Client: The target is a PIN domain-containing protein from Chloroflexota: MNDRPPIFVDTGPWIGLMDPRDQWRNDAEREMATLNQQGRILVTTNWVLAEAYTGLVDRISRAAIARLRAMVYESSLIKVVRIDEFIEIAAWRKFLRYDDKDVSMTDCTSFAVMEQFGLNMAFTFDEHFRQVGFLALPQIDQE

The starting nanobody, numbered sequentially along its chain, is: DVQLVESGGGLVQPGGSLRLSCAASESIAGILALAWYRQGPGEQRELVAVIWDGGQTYYADSVKGRFTISRDNAKNMVYLLMSNLRPEDTAVYYCNRDRYAPWGQGTQVTVSS

The predicted pose of the binder on its target:
């Protein structure tokens, strides 16, 4: 019985998985392989994916970006949450509240989605997730 | 937008079972996730269970092994089968597609002798 909570996936991991030259490439591949092997449900958003596509536009071909999108939407274990008006309003309030941090509006929509599903863990290379109280993968190896 | 109406609540003894229903005004086949939430007396609303469009489920620790969420896309229904009920399960139960969308009236579940 797999009752482990889903993992939220941020922009950095999507970029790292697709761009062979990305500084996080090896970390992204290793962590994703682990999550897939565990059969984890992965949650991301259409805003995160839009950031990833935009970040990849000068790094890989449009055909490769299309393959990323196909892979994400064809997987039964990857759930893409569409940011609607209610989530956007909740995120806007968080954005105004975090005025002492360099947190993007997209991050705030991710935080709202994580709260929506009671998620406490994100696959991310962005320190803002830890700064607002979430746990982040990959974890530091303590062996 | 889609309206979700909860029903099936009631008074039940500890250890009892109850099935809650959530009727949707529109097709739920395209809805990524549907969830049950609950709010006990003086408490904040908390997530109870999620069912994804592919049938995968996720449960709050407090209800794992006792509650089962299901969806019937053909009937536009979401269900919560609650077993081995405890007094701390007393709450108004809500069905929603996300925490930030407007809430329905909910359905009261009271677990008491």
């Amino acid at each position: 019985m797999n009752d482990r909570p889903p993992i939220f996936v941020d922009t950095g991991p999507w970029i790292g998985l697709m761009d062979p030259r990305d500084q996080w490439r090896n970390d992204a591949e290793r962590e994703m392989a682990t999550l897939n092997q565990q059969g984890r449900i992965l949650v991301t958003t259409n805003w995160v994916l839009a950031e990833a596509y935009t970040g990849l536009v000068d790094r890989i071909s449009r055909a490769a970006i299309a393959r990323l999108r196909a892979m994400v939407y064809e997987s039964s274990l990857i759930k893409v949450v569409r940011i609607d008006e209610f989530i956007e309003i909740a995120a806007w309030r968080k954005f105004l509240r975090y005025d002492d941090k360099d947190v993007s509006m997209t991050d705030c929509t991710s935080f709202a989605v994580m709260e929506q599903f009671g998620l406490n863990m994100a696959f991310t290379f962005d320190e803002h997730f830890r700064q607002v109280g979430f746990l982040a993968l990959p974890q530091i190896d303590q062996e | 937008d889609v309206q979700l109406v909860e029903s099936g609540g009631g008074l039940v003894q500890p250890g009892g079972s109850l099935r809650l229903s959530c009727a949707a005004s529109e097709s739920i086949a395209g809805i990524l996730a549907l969830a049950w939430y609950r709010q006990g007396p003086g408490e904040q609303r908390e997530l109870v269970a999620v069912i994804w469009d592919g049938g995968q489920t996720y449960y709050a620790d407090s209800v794992k092994g006792r509650f089962t969420i299901s969806r019937d896309n053909a009937k536009n229904m979401v269900y919560l089968l609650m077993s081995n009920l405890r007094p701390e399960d007393t709450a108004v139960y809500y069905c929603n597609r996300d925490r930030y969308a407007p809430w329905g009236q909910g359905t009261q579940v009271t677990v008491s002798s």

Consultant: The structures and outcomes here are predictions from a structural model, plausible but unverified by measurement.

Client: Can a candidate with D to E at position 53 and P to V at 102 out-bind the starting design?

Consultant: No, it is predicted to fall far short. D53 in CDR2 forms a salt bridge with target K79, and P102 in CDR3 rests against target F86. Glutamate keeps the charge, but the candidate has no reliable placement, so the cause is unclear.

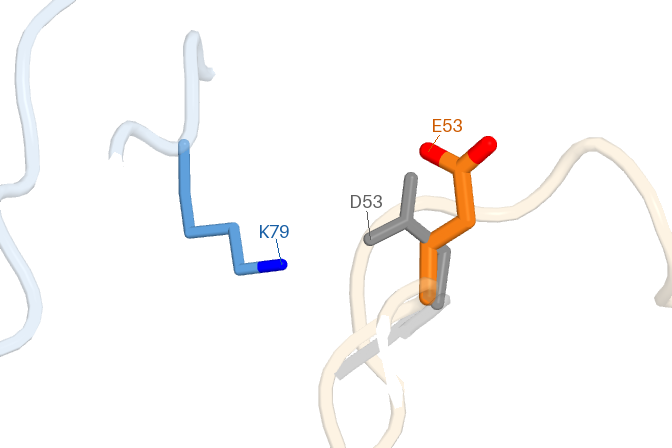
D to E at 53 near target K79, overlaid on the starting pose, with old side chains gray, new ones orange and target residues blue. Only one of the repeated predictions is pictured each time, with dashes for its possible hydrogen bonds; the text goes by what most predictions agree on, which may be fewer bonds.

Client: Tighter or looser binding after Y to W at position 58 and Y to F at 100?

Consultant: Far looser, by prediction. Y58 in CDR2 lies against target P5 and P6. Y100 in CDR3 nestles among target F86, I87, A90 and A112, hydrogen bonding to the A112 backbone. The pose becomes uncertain; either added bulk or the missing hydroxyl could matter.

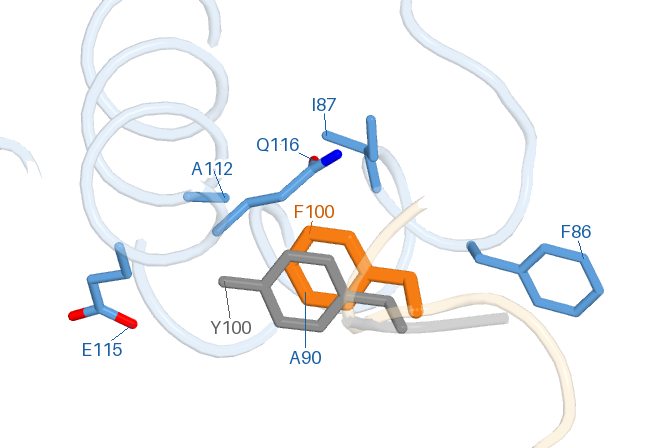
Y to F at 100 near target F86, I87 and A112, overlaid on the starting pose.

Client: Are V to I at position 50, D to S at 53 and P to I at 102 bad news for binding?

Consultant: Yes, very bad news in the model. V50 in CDR2 touches target F117, and serine cannot keep the salt bridge to target K79. Without a trustworthy pose, no single swap can be blamed.

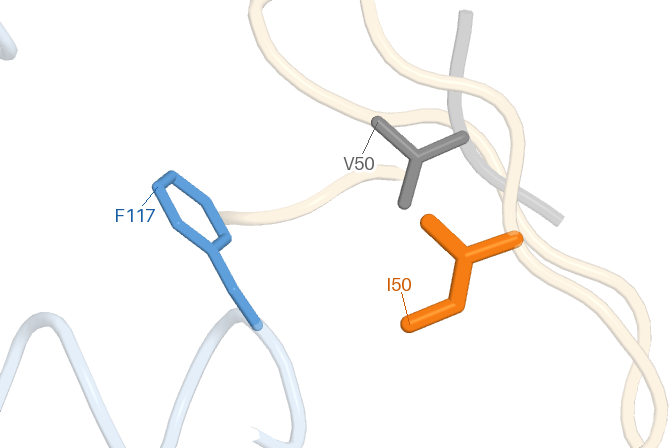
V to I at 50 beside target F117.

Client: Can D to N at position 98 with R to K at 99 beat the starting design?

Consultant: Yes, by a large predicted margin. In CDR3, D98 sits near target D84, another negative charge, whereas neutral N98 hydrogen bonds to it. K99 still touches target Q116 but loses arginine's hydrogen bond to the target E115 backbone. Relieved repulsion is the likely gain, though the swaps come together. This becomes the parent, the best design so far.

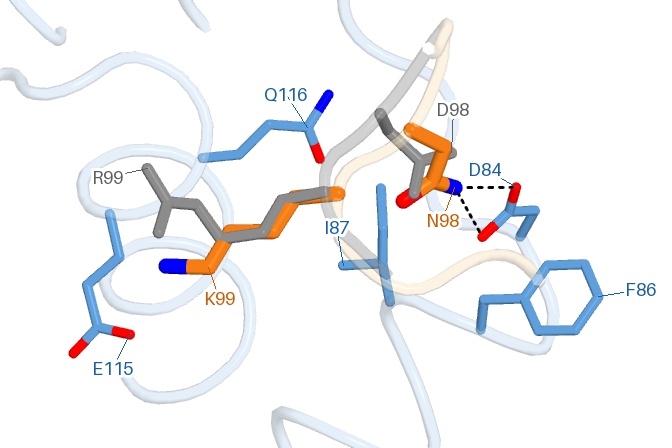
D to N at 98 and R to K at 99 near target D84, E115 and Q116.

Client: Tighter or looser after N to F at position 98 and A to V at 101?

Consultant: Much looser is the prediction. Phenylalanine cannot make the hydrogen bond to target D84, and valine may crowd the spot where A101 meets target F86. With no dependable pose, both explanations are guesses.

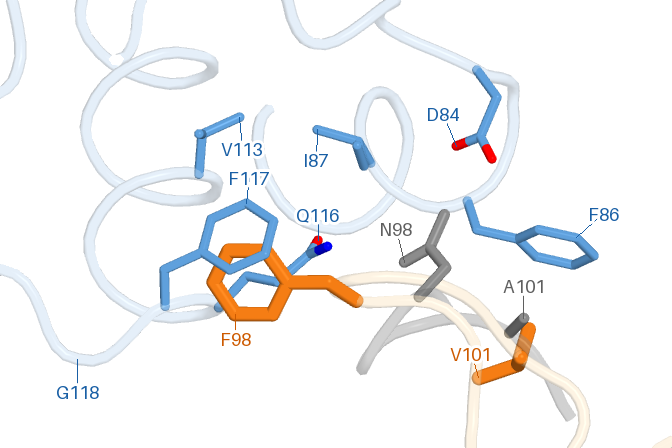
N to F at 98 and A to V at 101 near target D84 and F86, overlaid on the parent's pose.

Client: Are L to F at position 32 and A to K at 101 bad news?

Consultant: Yes, the expected loss is large. L32 in CDR1 fits against target K79 and V81. Both replacements are bigger, and lysine brings charge to the spot beside target F86, but the model cannot place the candidate convincingly.

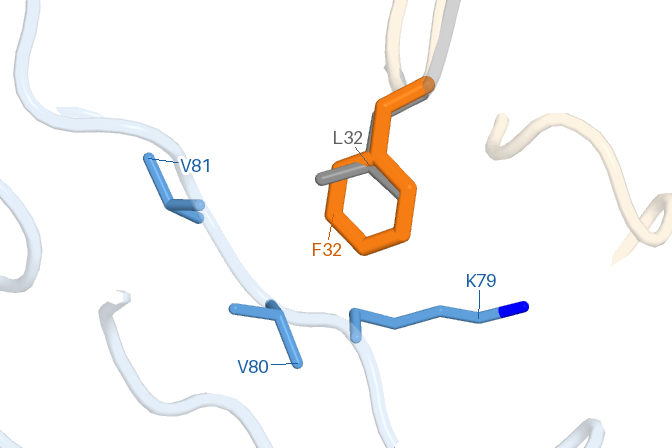
L to F at 32 near target K79 and V81, overlaid on the parent's pose.

Client: Can Y to E at position 58 out-bind the parent?

Consultant: No, it falls far short in the model, and its pose is unreliable. A charged side chain replaces the ring covering target P5 and P6, which suggests that those prolines favor a suitably fitted nonpolar surface.

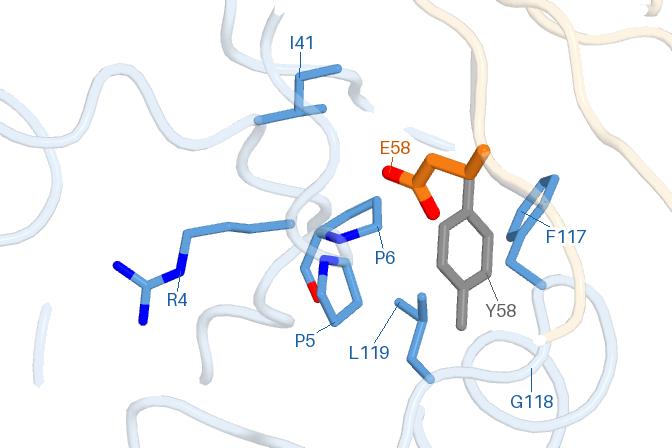
Y to E at 58 near target P5 and P6, overlaid on the parent's pose.

Client: Tighter or looser after T to S at position 57?

Consultant: Tighter, as predicted. Both residues only graze target N2 from CDR2, so the contacts don't explain the gain. S57 joins the parent.

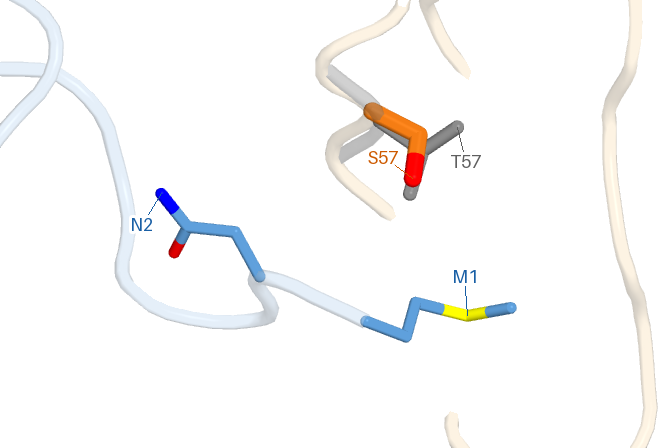
T to S at 57 near target M1 and N2.

Client: Are W to V at position 52 and S to L at 57 bad news?

Consultant: Yes, binding is predicted to suffer greatly. W52 in CDR2 spans target V43, K79 and F117, a patch probably too broad for valine. No credible pose emerges, and leucine may share the blame.

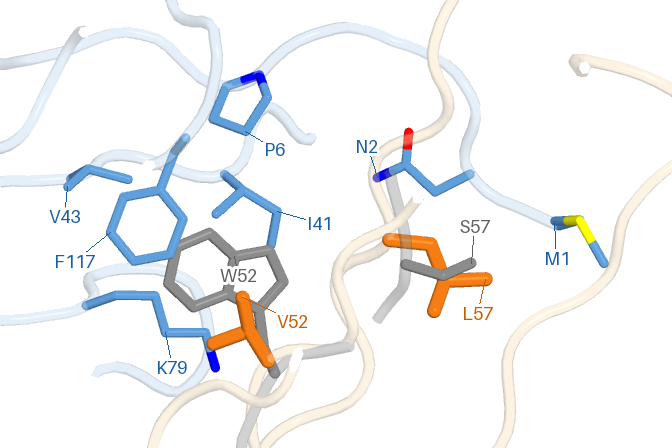
W to V at 52 and S to L at 57 near target N2, V43, K79 and F117, overlaid on the parent's pose.

Client: Can I to V at position 31, V to Y at 50 and R to Y at 97 together beat the parent?

Consultant: Yes, the model says they can. Y50 keeps the contact with target F117 and adds a hydrogen bond to its backbone. Position 31 in CDR1 makes no lasting contact either way. Y97 in CDR3 skims target D84, F86 and Q116, giving up a backbone hydrogen bond to Q116. Framework Y37 and K64 also lose hydrogen bonds, and Y58 leaves target P6. Y50 plausibly offsets these losses, and all three swaps carry forward.

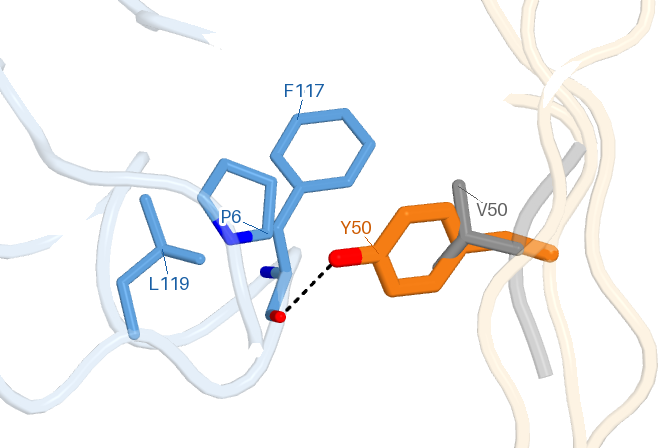
V to Y at 50 near target P6, F117 and L119.

Client: Tighter or looser after L to I at position 32, Y to H at 50 and Y to F at 97?

Consultant: Far looser, as computed. H50 touches target F117 without the hydrogen bond, I32 shifts from target V81 to V80, and F97 only brushes target Q116. W52 also loses a contact with target I41. A new salt bridge from K99 to target E115 apparently cannot compensate.

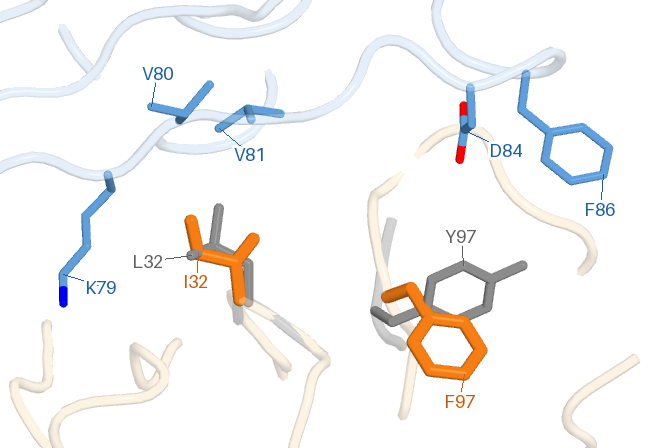
L to I at 32 and Y to F at 97 near target K79, V81 and F86.

Client: Is Y to L at position 100 bad news?

Consultant: Yes, the predicted drop is large. Leucine still meets target F86 and I87 but loses A90, A112 and the backbone hydrogen bond. This pocket seems to need tyrosine's reach and polar tip.

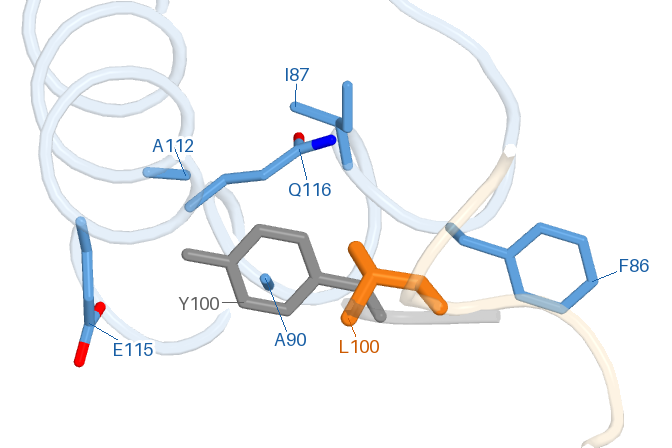
Y to L at 100 near target F86, I87, A90 and A112.

Client: Can Y to V at position 50, Y to R at 97 and K to R at 99 out-bind the parent?

Consultant: No, these reversions are expected to fall short. R97 and Y37 regain hydrogen bonds to target Q116, and R99 to target E115, but V50 cannot bond to the target F117 backbone. That loss may outweigh the recoveries.

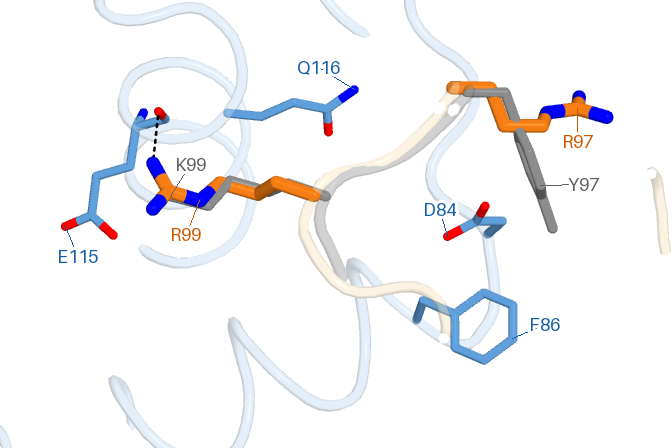
Y to R at 97 and K to R at 99 near target E115 and Q116.

Client: Tighter or looser after Y to L at position 50, G to M at 54 and Y to R at 100?

Consultant: Much looser, the model predicts. R100 forms a salt bridge with target D84 and keeps F86, but leaves the rest of the pocket, while N98 loses its bond to D84. L50 touches target F117 without hydrogen bonding, and M54 in CDR2 merely brushes target S76 and K79. The new charge pairing seems a poor trade.

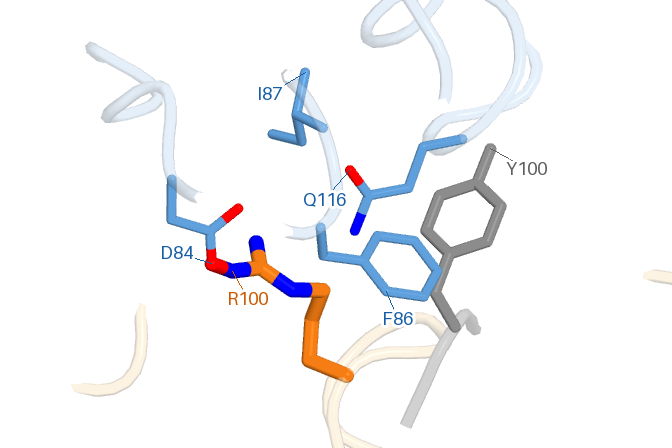
Y to R at 100 near target D84 and F86, with the parent overlaid on the new pose.

Client: Is Y to F at position 50 bad news?

Consultant: Yes, predicted binding weakens. The ring still contacts target F117, and now P6, but the hydrogen bond disappears. Only the hydroxyl is removed, so this is the clearest evidence of its value.

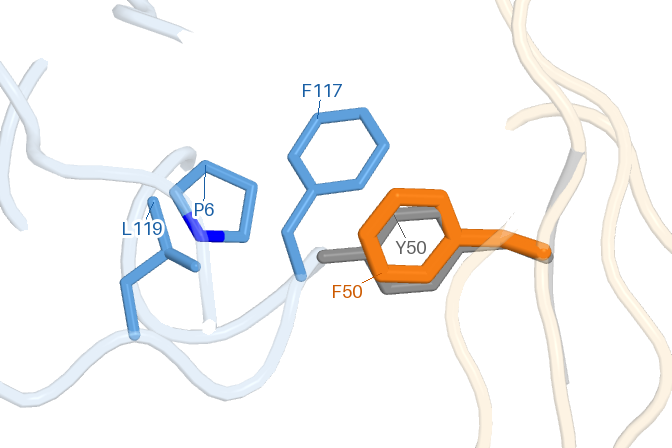
Y to F at 50 near target P6 and F117.

Client: Can L to G at position 32 with W to D at 52 beat the parent?

Consultant: No, it trails far behind in the predictions, with no settled pose. Glycine removes the side chain against target K79 and V81, and aspartate puts charge on the largely greasy patch of target I41, V43 and F117. Either could be costly.

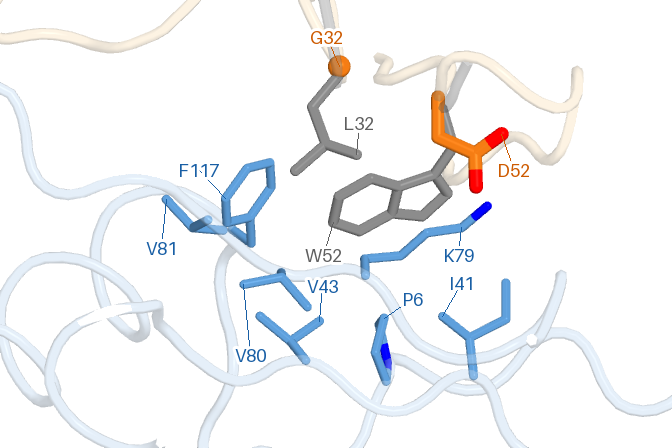
L to G at 32 and W to D at 52 near target V43, K79, V81 and F117, overlaid on the parent's pose.

Client: Tighter or looser after Q to Y at position 56?

Consultant: Far looser, by prediction. Q56 in CDR2 touches target I41 and hydrogen bonds to target K79 and the S76 backbone. Tyrosine keeps I41 but turns toward target N2, R4 and P6, bonding to the R4 backbone. D53 also loses its salt bridge, so disrupting the network around target K79 probably explains the drop.

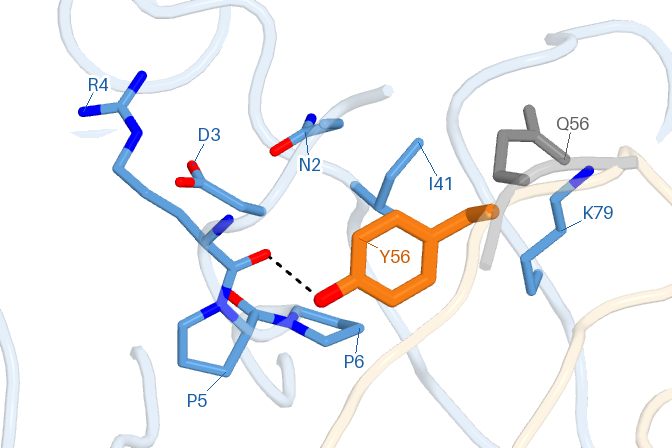
Q to Y at 56 near target R4, P6, I41 and K79.

Client: Which design comes out best?

Consultant: The parent carrying V31, Y50, S57, Y97, N98 and K99, which has a confidently modelled interface and far better predicted binding than the start: DVQLVESGGGLVQPGGSLRLSCAASESIAGVLALAWYRQGPGEQRELVAYIWDGGQSYYADSVKGRFTISRDNAKNMVYLLMSNLRPEDTAVYYCNYNKYAPWGQGTQVTVSS

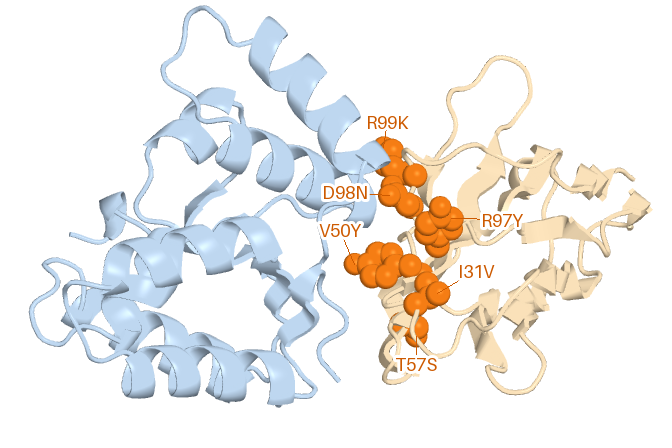
The final complex, with the target pale blue, the binder pale orange and the changed side chains as orange spheres.

Client: What does this target want from a binder?

Consultant: The predictions favor tyrosines that combine ring contacts with hydrogen bonds to the target backbone: binder Y100 in the pocket of F86, I87, A90 and A112, and binder Y50 at F117. They favor binder Q56 hydrogen bonding to target K79, and Y58 covering target P5. Neutral, polar N98 appears to suit target D84.

On weaker evidence from combined swaps, they favor keeping the binder's broad W52 and aliphatic L32 on the target strands, acidic D53 beside target K79, and compact A101 and P102 against target F86. They disfavor acid near target D84 or the prolines, removing the hydroxyl at binder position 50, and trading these established contacts for new salt bridges or extra bulk.